# Side-chain swaps in a nanobody against a TfoX/Sxy family protein

The surface this nanobody covers combines exposed hydrophobic side chains, several lysines and stretches of accessible backbone, spread over strands, loops and the end of a helix. It belongs to the target, a TfoX/Sxy family protein from Azohydromonas, whose sequence here may be a single domain.

Target: MPTAIPEFIAHTIEQMSALGGVQAKKMFGGWGLFKDGLMFAVVIQDELYFKVDDENLARFESRHLKPFTYEAKGRQVALRYFQAPAETLEDPHAMAEWAANAWACALRNRKPAKPPKAPKATKPPKASAARR

Starting nanobody: QVQLVESGGGLVQAGGSLRLSCVVSGSVSSLNMYGWYRQAPGKQRELVAAIFFDGSTNYVDSVKGRFTISKDNAKKTVYLQMNSLKPEDTADYFCNLDDMGGSGLNVWGQGTQVTVSS

A model of the two together, with the target as the first chain:
């Protein structure tokens, strides 16, 4: 059943209009923000977090932005999602830059499956009704 | 290195059922999200179902009540039970992992084809 999108989520997506194609999906006590099927941001307790890897980490650390942390099996574990700078929610130009950065991070960290071995192991046109 | 291998696709008549499996190998943090995505010819890949590390789930409206995502941590396997299949469910189905802790990697499987005949 579709859930009405909270006002904060709707505002956040509106601020991301320059990136475009952002869909919110409810998850683990918050919302995931997706583009083209890849999650690049999360909103937890009305706080926006962007996806981070080693290439963009420095820009978050230089602003003293912190990762979201979660207790798992008695240990604190940090998500690879860091606080968005506060200006992103007030300035669409700032949001455009930071959301695009997070989207680029999501794309960088997408790992396609390794190709299968010889075609005999995968013969969709011959073993079943094939298409394409 | 983390890898996902899907299986369970095939040809089925409308109204039938299939169960897709996604076997996970490698080290994955406990903070993860698995998703089943599908891509029909000429269309963009879309999320069908997701299961999060806390057990919560999300479904696209067109499959609610018909599809169920589940996870068996002991077998390191994610399932998609697909009931009451319709021709519009025909697509390549892909398993995805977002390792939200640890490495932060987003990993895709190679996909498994589901064809629903009328």
């Amino acid at each position: 059943m579709p859930t009405a999108i909270p006002e904060f989520i709707a505002h956040t997506i509106e601020q991301m209009s320059a990136l475009g194609g952002v869909q919110a999906k409810k998850m683990f006590g918050g919302w995931g923000l997706f583009k083209d099927g890849l999650m690049f941001a999360v909103v937890i307790q009305d706080e926006l977090y962007f996806k981070v890897d080693d290439e963009n980490l420095a820009r978050f650390e230089s602003r003293h932005l912190k990762p979201f942390t979660y207790e798992a099996k008695g240990r604190q574990v940090a998500l690879r999602y860091f606080q968005a700078p506060a200006e992103t929610l007030e300035d669409p130009h700032a949001m455009a830059e930071w959301a695009a950065n997070a989207w680029a991070c999501a794309l960088r960290n997408r790992k396609p499956a390794k190709p299968p071995k010889a075609p005999k192991a995968t013969k969709p046109p011959k073993a079943s009704a094939a298409r394409r | 290195q983390v890898q996902l291998v899907e299986s369970g696709g095939g040809l089925v008549q409308a109204g039938g059922s299939l169960r897709l499996s996604c076997v996970v190998s490698g080290s994955v943090s406990s903070l993860n999200m698995y998703g089943w995505y599908r891509q029909a010819p000429g269309k963009q890949r879309e999320l069908v179902a997701a299961i999060f590390f806390d057990g919560s789930t999300n479904y696209v409206d067109s499959v609610k009540g018909r599809f169920t995502i589940s996870k068996d941590n002991a077998k390191k396997t994610v399932y998609l039970q697909m009931n009451s299949l319709k021709p519009e469910d025909t697509a390549d189905y892909f398993c995805n992992l977002d390792d939200m802790g640890g490495s932060g990697l987003n990993v895709w499987g190679q996909g498994t084809q589901v064809t629903v005949s009328s």

Numbering is sequential along each chain and follows no antibody scheme. All structures and effects on binding are computed predictions, and none has been measured. Every swap is made in the binder, and each round is compared with the running best, initially the starting nanobody.

## Round 1: glycine 101 to asparagine

Changing glycine 101 to asparagine in CDR3 ranks worse, and the starting design stays. Gly101 only grazes the target's Ala78, Leu79 and Arg80. The variant cannot be placed reliably, perhaps because the loop needs glycine's small size or flexibility here.

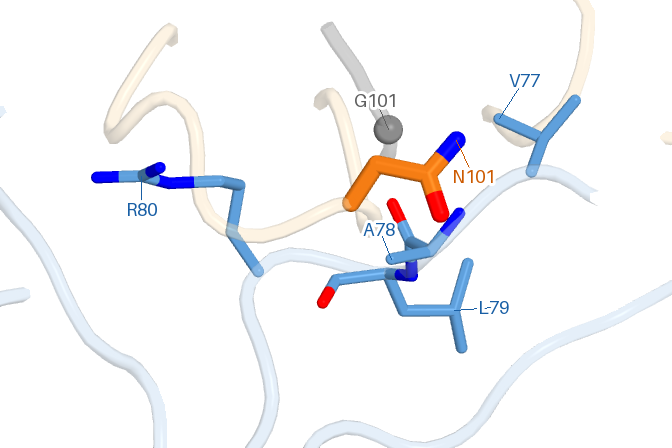
Glycine 101 to asparagine, overlaid on the earlier pose near target Val77, Ala78, Leu79 and Arg80, with the old side chain gray, the new one orange and target residues blue. Dashes in these pictures mark polar contacts in a single prediction; the discussion ignores those that don't recur across predictions.

## Round 2: methionine 33 to phenylalanine

The CDR1 swap of methionine 33 to phenylalanine scores above the start and becomes the running best. Met33 rests against the target's Phe34, whereas the ring also reaches Met27 and Met39, probably filling this hydrophobic patch better. Elsewhere, binder Gly102 gains a backbone hydrogen bond to target Arg80, and binder Asp98 loses its salt bridge with target Lys51.

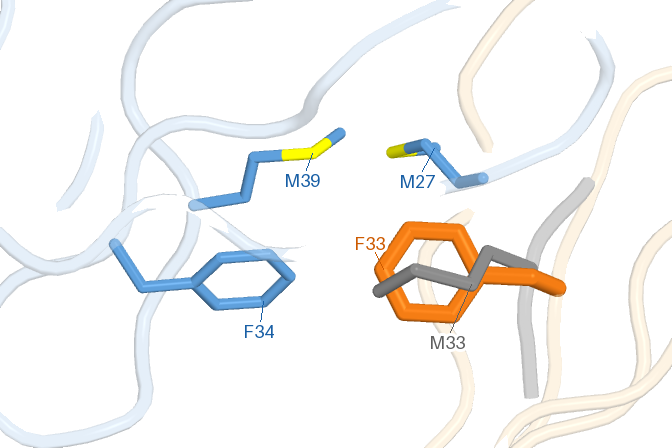
Methionine 33 to phenylalanine, with target Met27, Phe34 and Met39.

## Round 3: phenylalanine 52 to methionine

Replacing phenylalanine 52 with methionine in CDR2 leaves the ranking about level, and the swap is not kept. Both side chains lie against the target's Met27 and Phe28, suggesting that hydrophobic contact here does not require a ring.

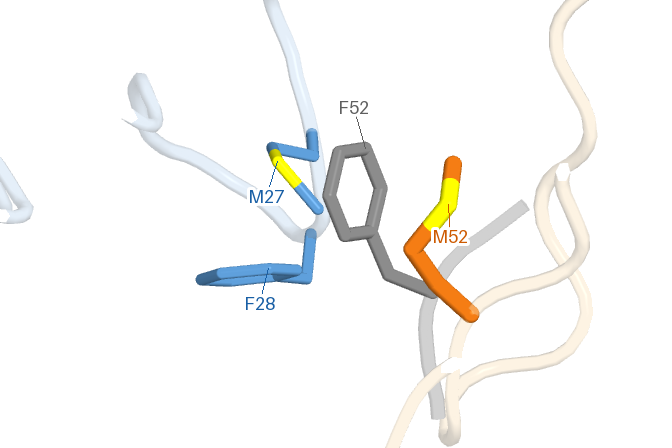
Phenylalanine 52 to methionine, with target Met27 and Phe28.

## Round 4: asparagine 106 to tryptophan

Asparagine 106 to tryptophan, in CDR3, is predicted to impair binding severely and is dropped. Asn106 touches the target's Leu38 and forms backbone-to-backbone hydrogen bonds with Asn109 and Lys111. No dependable pose emerges with tryptophan, whose bulk may keep the two backbones from meeting.

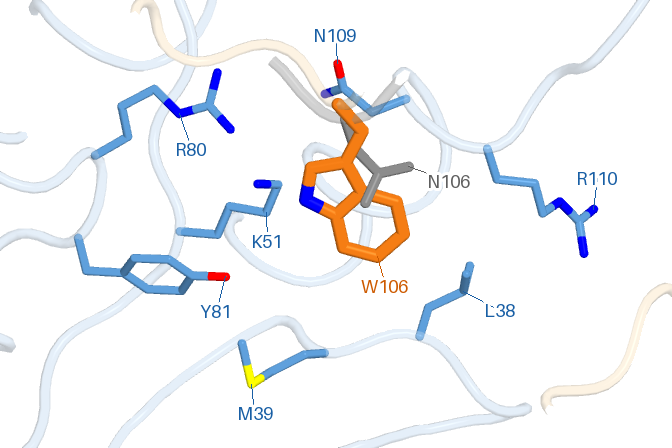
Asparagine 106 to tryptophan, among target Leu38, Met39, Lys51, Arg80, Tyr81, Asn109 and Arg110.

## Round 5: aspartate 98 to glutamate

With aspartate 98 changed to glutamate in CDR3, the design scores about the same, so the running best stands. Asp98 has only marginal contact with the target's Met39, Lys51 and Tyr81. The longer glutamate forms a salt bridge with Lys51 and a hydrogen bond to Tyr81, yet these bring no evident gain.

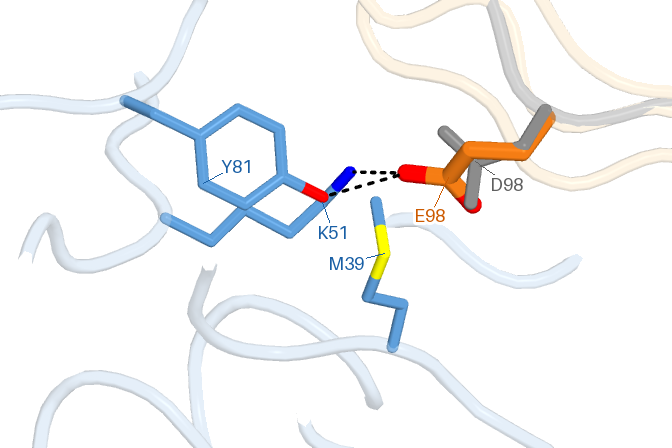
Aspartate 98 to glutamate, with target Met39, Lys51 and Tyr81.

## Round 6: glycine 101 to asparagine

Glycine 101 to asparagine, now alongside binder Phe33, scores far below the running best and is discarded. Glycine's light contact with target Ala78, Leu79 and Arg80 again gives way to an uncertain pose. A residue that contributes little contact may still be needed for the shape of its loop.

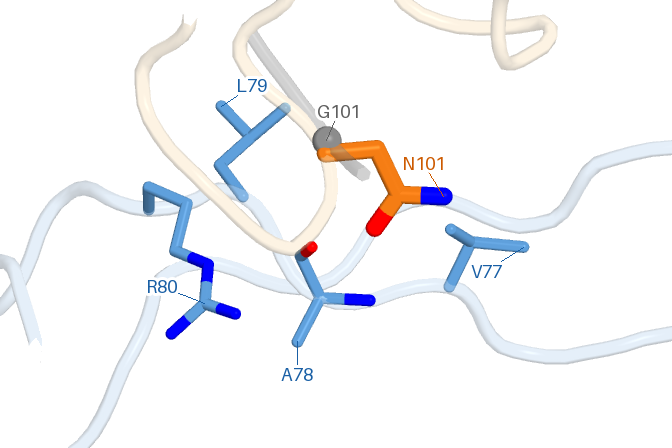
Glycine 101 to asparagine, superimposed on the earlier pose beside target Val77, Ala78, Leu79 and Arg80.

## Round 7: aspartate 98 to leucine

Swapping aspartate 98 to leucine ranks far worse and is not retained. Although Asp98 only brushes the target's Met39, Lys51 and Tyr81, the leucine variant has no reliable placement. Since glutamate is tolerated, the site probably prefers an acidic group near the positive charge of Lys51.

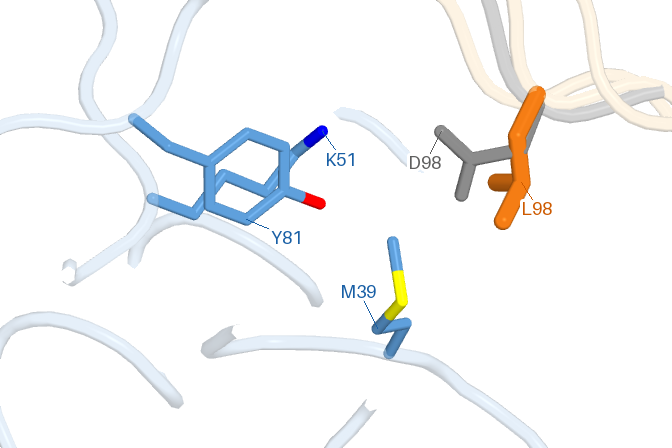
Aspartate 98 to leucine, overlaid on the earlier pose with target Met39, Lys51 and Tyr81.

## Round 8: phenylalanine 53 to tryptophan

Phenylalanine 53 to tryptophan, in CDR2, makes little difference to predicted binding and is not adopted. Phe53 contacts the target's Phe28 and Tyr70, while tryptophan keeps only Phe28. The larger ring appears to be accommodated without offering an advantage.

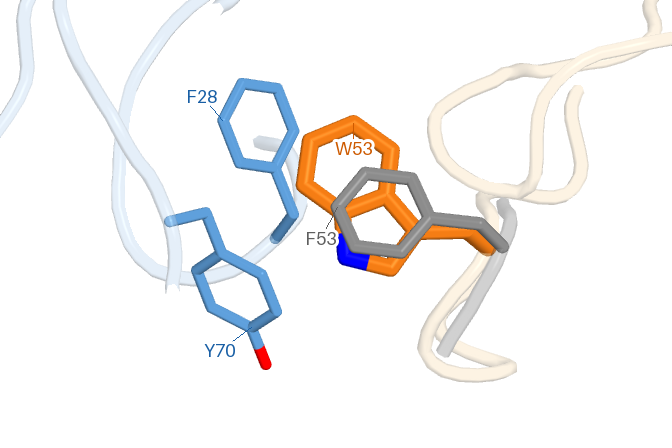
Phenylalanine 53 to tryptophan, with target Phe28 and Tyr70.

## Round 9: methionine 100 to phenylalanine

The CDR3 swap of methionine 100 to phenylalanine scores far below the running best, which stays. Met100 nestles among the target's Met27, Phe28, Met39, Leu79 and Tyr81, and its backbone pairs with that of Arg80. The variant's pose is unresolved, suggesting that a rigid ring fits this pocket less well than a flexible chain.

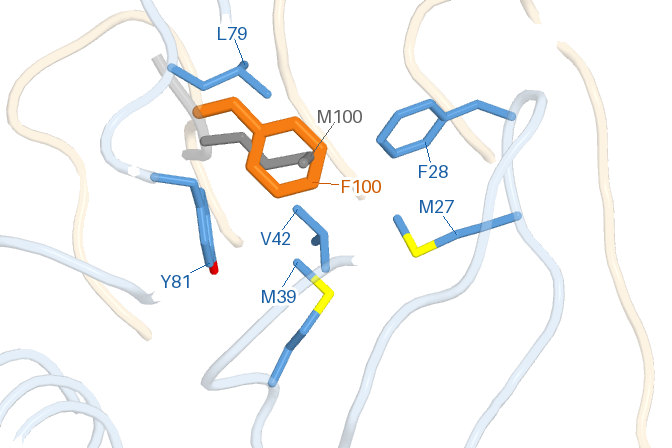
Methionine 100 to phenylalanine, laid onto the earlier pose among target Met27, Phe28, Met39, Val42, Leu79 and Tyr81.

## Round 10: valine 107 to aspartate

Changing valine 107 to aspartate in CDR3 is predicted to impair binding greatly, and valine remains. Val107 leans on the target's Lys111, but the aspartate variant cannot be positioned with confidence. Despite the opposite charges, this position may depend on nonpolar contact with the lysine's hydrocarbon stem.

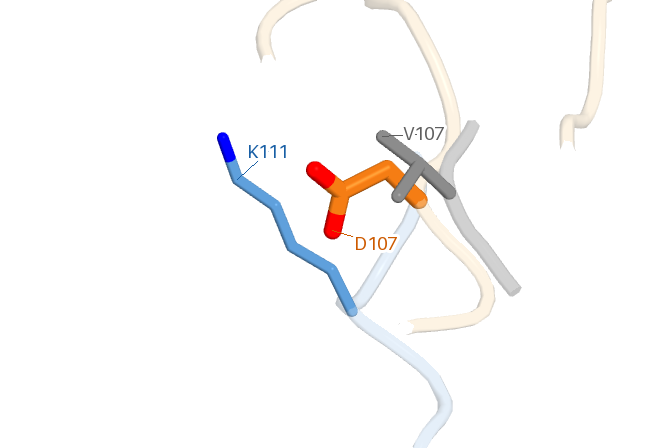
Valine 107 to aspartate, beside target Lys111.

## Round 11: asparagine 58 to aspartate

Asparagine 58 to aspartate, in CDR2, ranks far worse and is set aside. Asn58 hydrogen-bonds to the backbone of target Lys26, and the variant yields no trustworthy pose. Aspartate cannot donate a hydrogen bond as the amide can, and may put a charge against a backbone carbonyl with nothing to compensate.

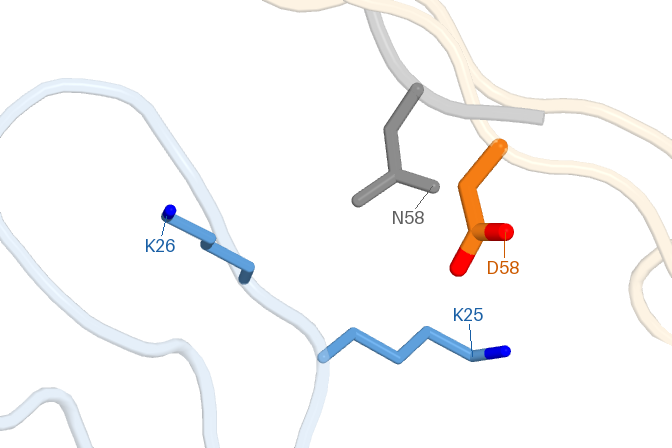
Asparagine 58 to aspartate, with target Lys25 and Lys26.

## Round 12: phenylalanine 52 to methionine, aspartate 98 to glutamate and valine 107 to tyrosine

Together, phenylalanine 52 to methionine, aspartate 98 to glutamate and valine 107 to tyrosine score far above the running best, and all three are carried forward. Met52 preserves contact with target Met27 and Phe28. Glu98 forms a salt bridge with target Lys51 and both touches and hydrogen-bonds to Tyr81. Tyr107, like valine, lies against target Lys111.

Binder Leu47 also gains contact with target Phe34, while binder Phe33 and Asn106 lose target Met39 and Leu38, respectively. The swaps at 52 and 98 are each neutral alone, but Tyr107 is never tested separately, so the gain could come from it or from the combination.

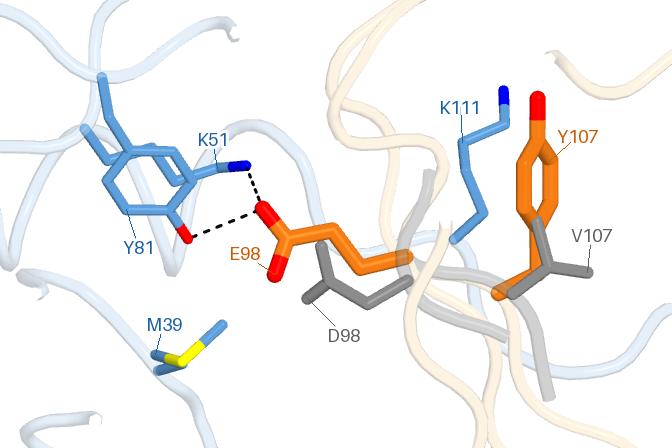
Aspartate 98 to glutamate and valine 107 to tyrosine, with target Met39, Lys51, Tyr81 and Lys111.

## Round 13: methionine 100 to phenylalanine

On this background, methionine 100 to phenylalanine ranks far worse and is rejected. The ring keeps methionine's contacts with target Met39, Leu79 and Tyr81 and adds Met27, but the backbone pairing with Arg80 disappears. The pose shifts: binder Leu31 loses target Val77, and binder Phe33 and Leu47 lose target Phe34. New contacts, from binder Phe33 to target Met39 and binder Ser103 to target Arg80, do not compensate. The ring seems to fit only by displacing the nanobody.

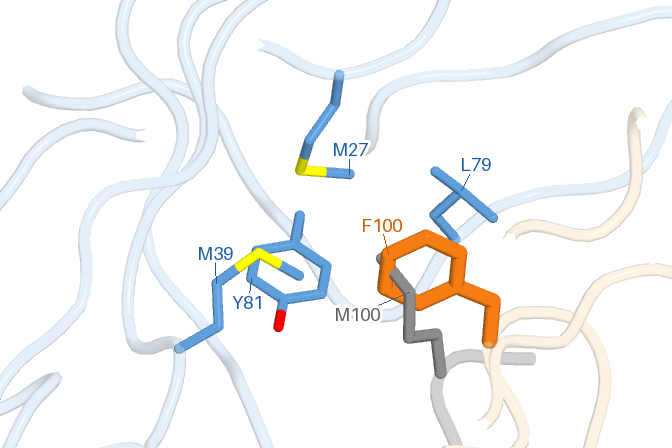
Methionine 100 to phenylalanine, with target Met27, Met39, Leu79 and Tyr81.

## Round 14: asparagine 58 to tryptophan

Swapping asparagine 58 to tryptophan is predicted to improve binding and gives a new running best. The hydrogen bond to the backbone of target Lys26 is replaced by contact with Lys25 and Met27. That bond is therefore dispensable, apparently if a broad nonpolar surface takes its place. Binder Met100 also regains target Phe28, while binder Trp108 loses target Arg110.

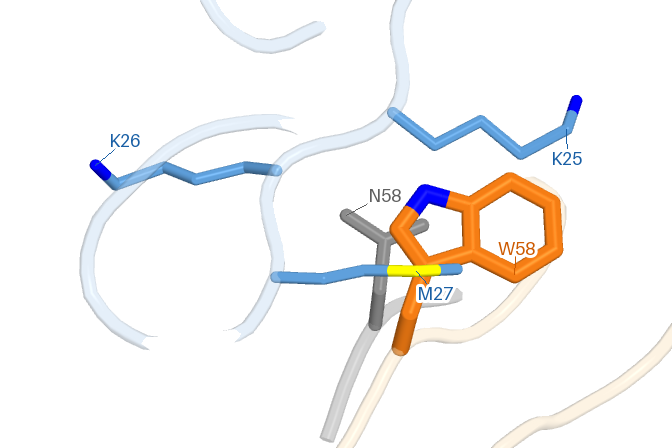
Asparagine 58 to tryptophan, with target Lys25, Lys26 and Met27.

## Round 15: glutamate 98 to aspartate

Returning glutamate 98 to aspartate scores below the running best, so glutamate stays. The shorter side chain gives up the salt bridge with target Lys51 and the hydrogen bond to Tyr81, although binder Ser103 gains a backbone hydrogen bond to target Arg80. Glutamate's reach seems to matter here, unlike in round 5.

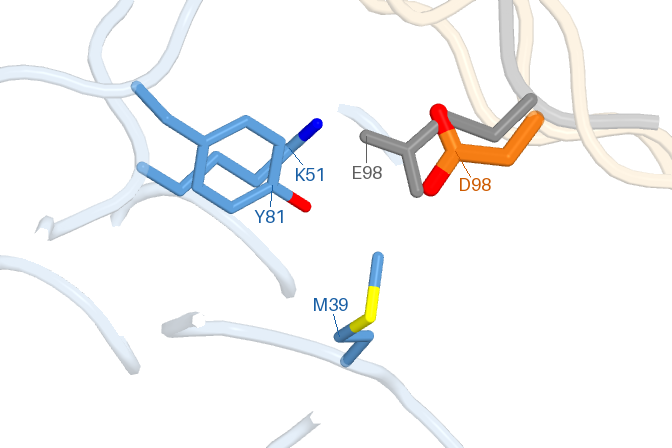
Glutamate 98 to aspartate, with target Met39, Lys51 and Tyr81.

## Round 16: tryptophan 58 to asparagine, methionine 100 to phenylalanine and leucine 105 to glutamate

Combining tryptophan 58 to asparagine, methionine 100 to phenylalanine and leucine 105 to glutamate ranks far worse, and none is kept. Beforehand, Trp58 covers target Lys25 and Met27, Met100 occupies its pocket, and Leu105 in CDR3 touches target Asn109. Afterwards there is no credible pose. The residues placed at 58 and 100 already compare poorly, so the effect of Glu105 remains unknown.

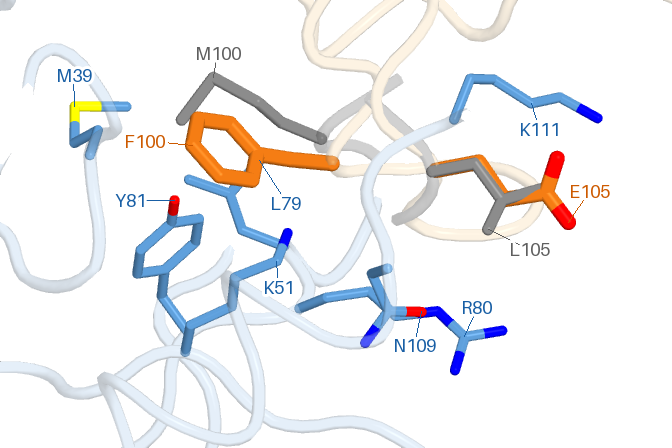
Methionine 100 to phenylalanine and leucine 105 to glutamate, overlaid on the earlier pose with target Met39, Lys51, Leu79, Arg80, Tyr81, Asn109 and Lys111.

## Round 17: glycine 104 to asparagine

Glycine 104 to asparagine, in CDR3, is predicted to impair binding sharply and is left out. Asparagine retains glycine's backbone hydrogen bond to target Lys51, touches Lys51 and Arg80, and adds hydrogen bonds to Lys51 and the backbones of Val52 and Arg80. These contacts do not explain the result, though strain in the loop is possible.

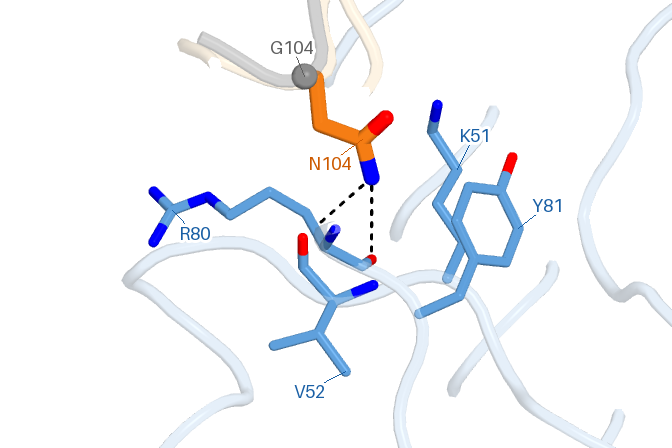
Glycine 104 to asparagine, with target Lys51, Val52, Arg80 and Tyr81.

## Round 18: phenylalanine 53 to glycine

With phenylalanine 53 changed to glycine, the design scores far below the running best and is not kept. The ring's contacts with target Phe28, Tyr70 and Leu79 vanish, and the pose moves. Binder Leu31, Ser56 and Gly102 lose their links to target Val77, Phe28 and Arg80, respectively, while binder Trp108 picks up target Lys111. As tryptophan is tolerated, a large ring here probably steadies the interface.

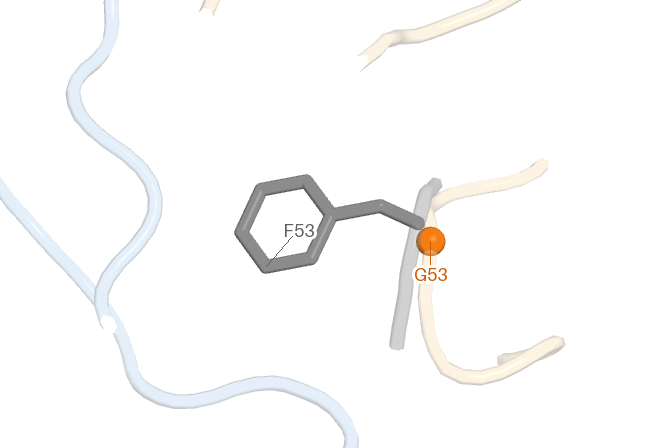
Phenylalanine 53 to glycine, with the old binder laid onto the new pose and no target residue close enough to draw.

## The best design

The design from round 14 is best overall, ranking far better than the start with a confidently predicted interface. It carries Phe33, Met52, Trp58, Glu98 and Tyr107.

Final nanobody: QVQLVESGGGLVQAGGSLRLSCVVSGSVSSLNFYGWYRQAPGKQRELVAAIMFDGSTWYVDSVKGRFTISKDNAKKTVYLQMNSLKPEDTADYFCNLEDMGGSGLNYWGQGTQVTVSS

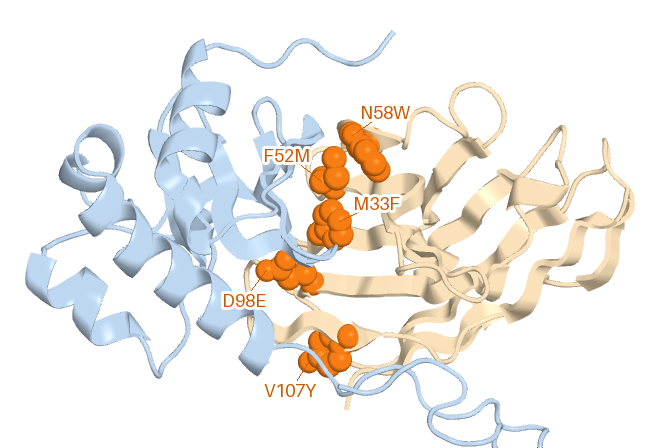
The whole final complex, with the target pale blue, the binder pale orange and side chains that differ from the start as orange spheres.

## What the target wants from a binder

The predictions favor hydrophobic cover over the target's Met27, Phe28, Phe34, Tyr70 and Leu79. On the binder, that means phenylalanine at 33, methionine or phenylalanine at 52, an aromatic ring at 53 and tryptophan at 58. Flexible Met100 suits the pocket formed by target Phe28, Met39, Leu79 and Tyr81.

In CDR3, they favor an acid at 98, preferably glutamate, to reach target Lys51 and Tyr81. Glycines at 101 and 104 are worth preserving, as is Asn106, whose backbone pairs with target Asn109 and Lys111. Position 107 appears to need an uncharged side chain against that lysine.

The predictions disfavor glycine at 53, leucine at 98, phenylalanine at 100, asparagine at 101 or 104, and tryptophan at 106. They also disfavor aspartate at 58 or 107, so a nearby target lysine is not reason enough to add a negative charge.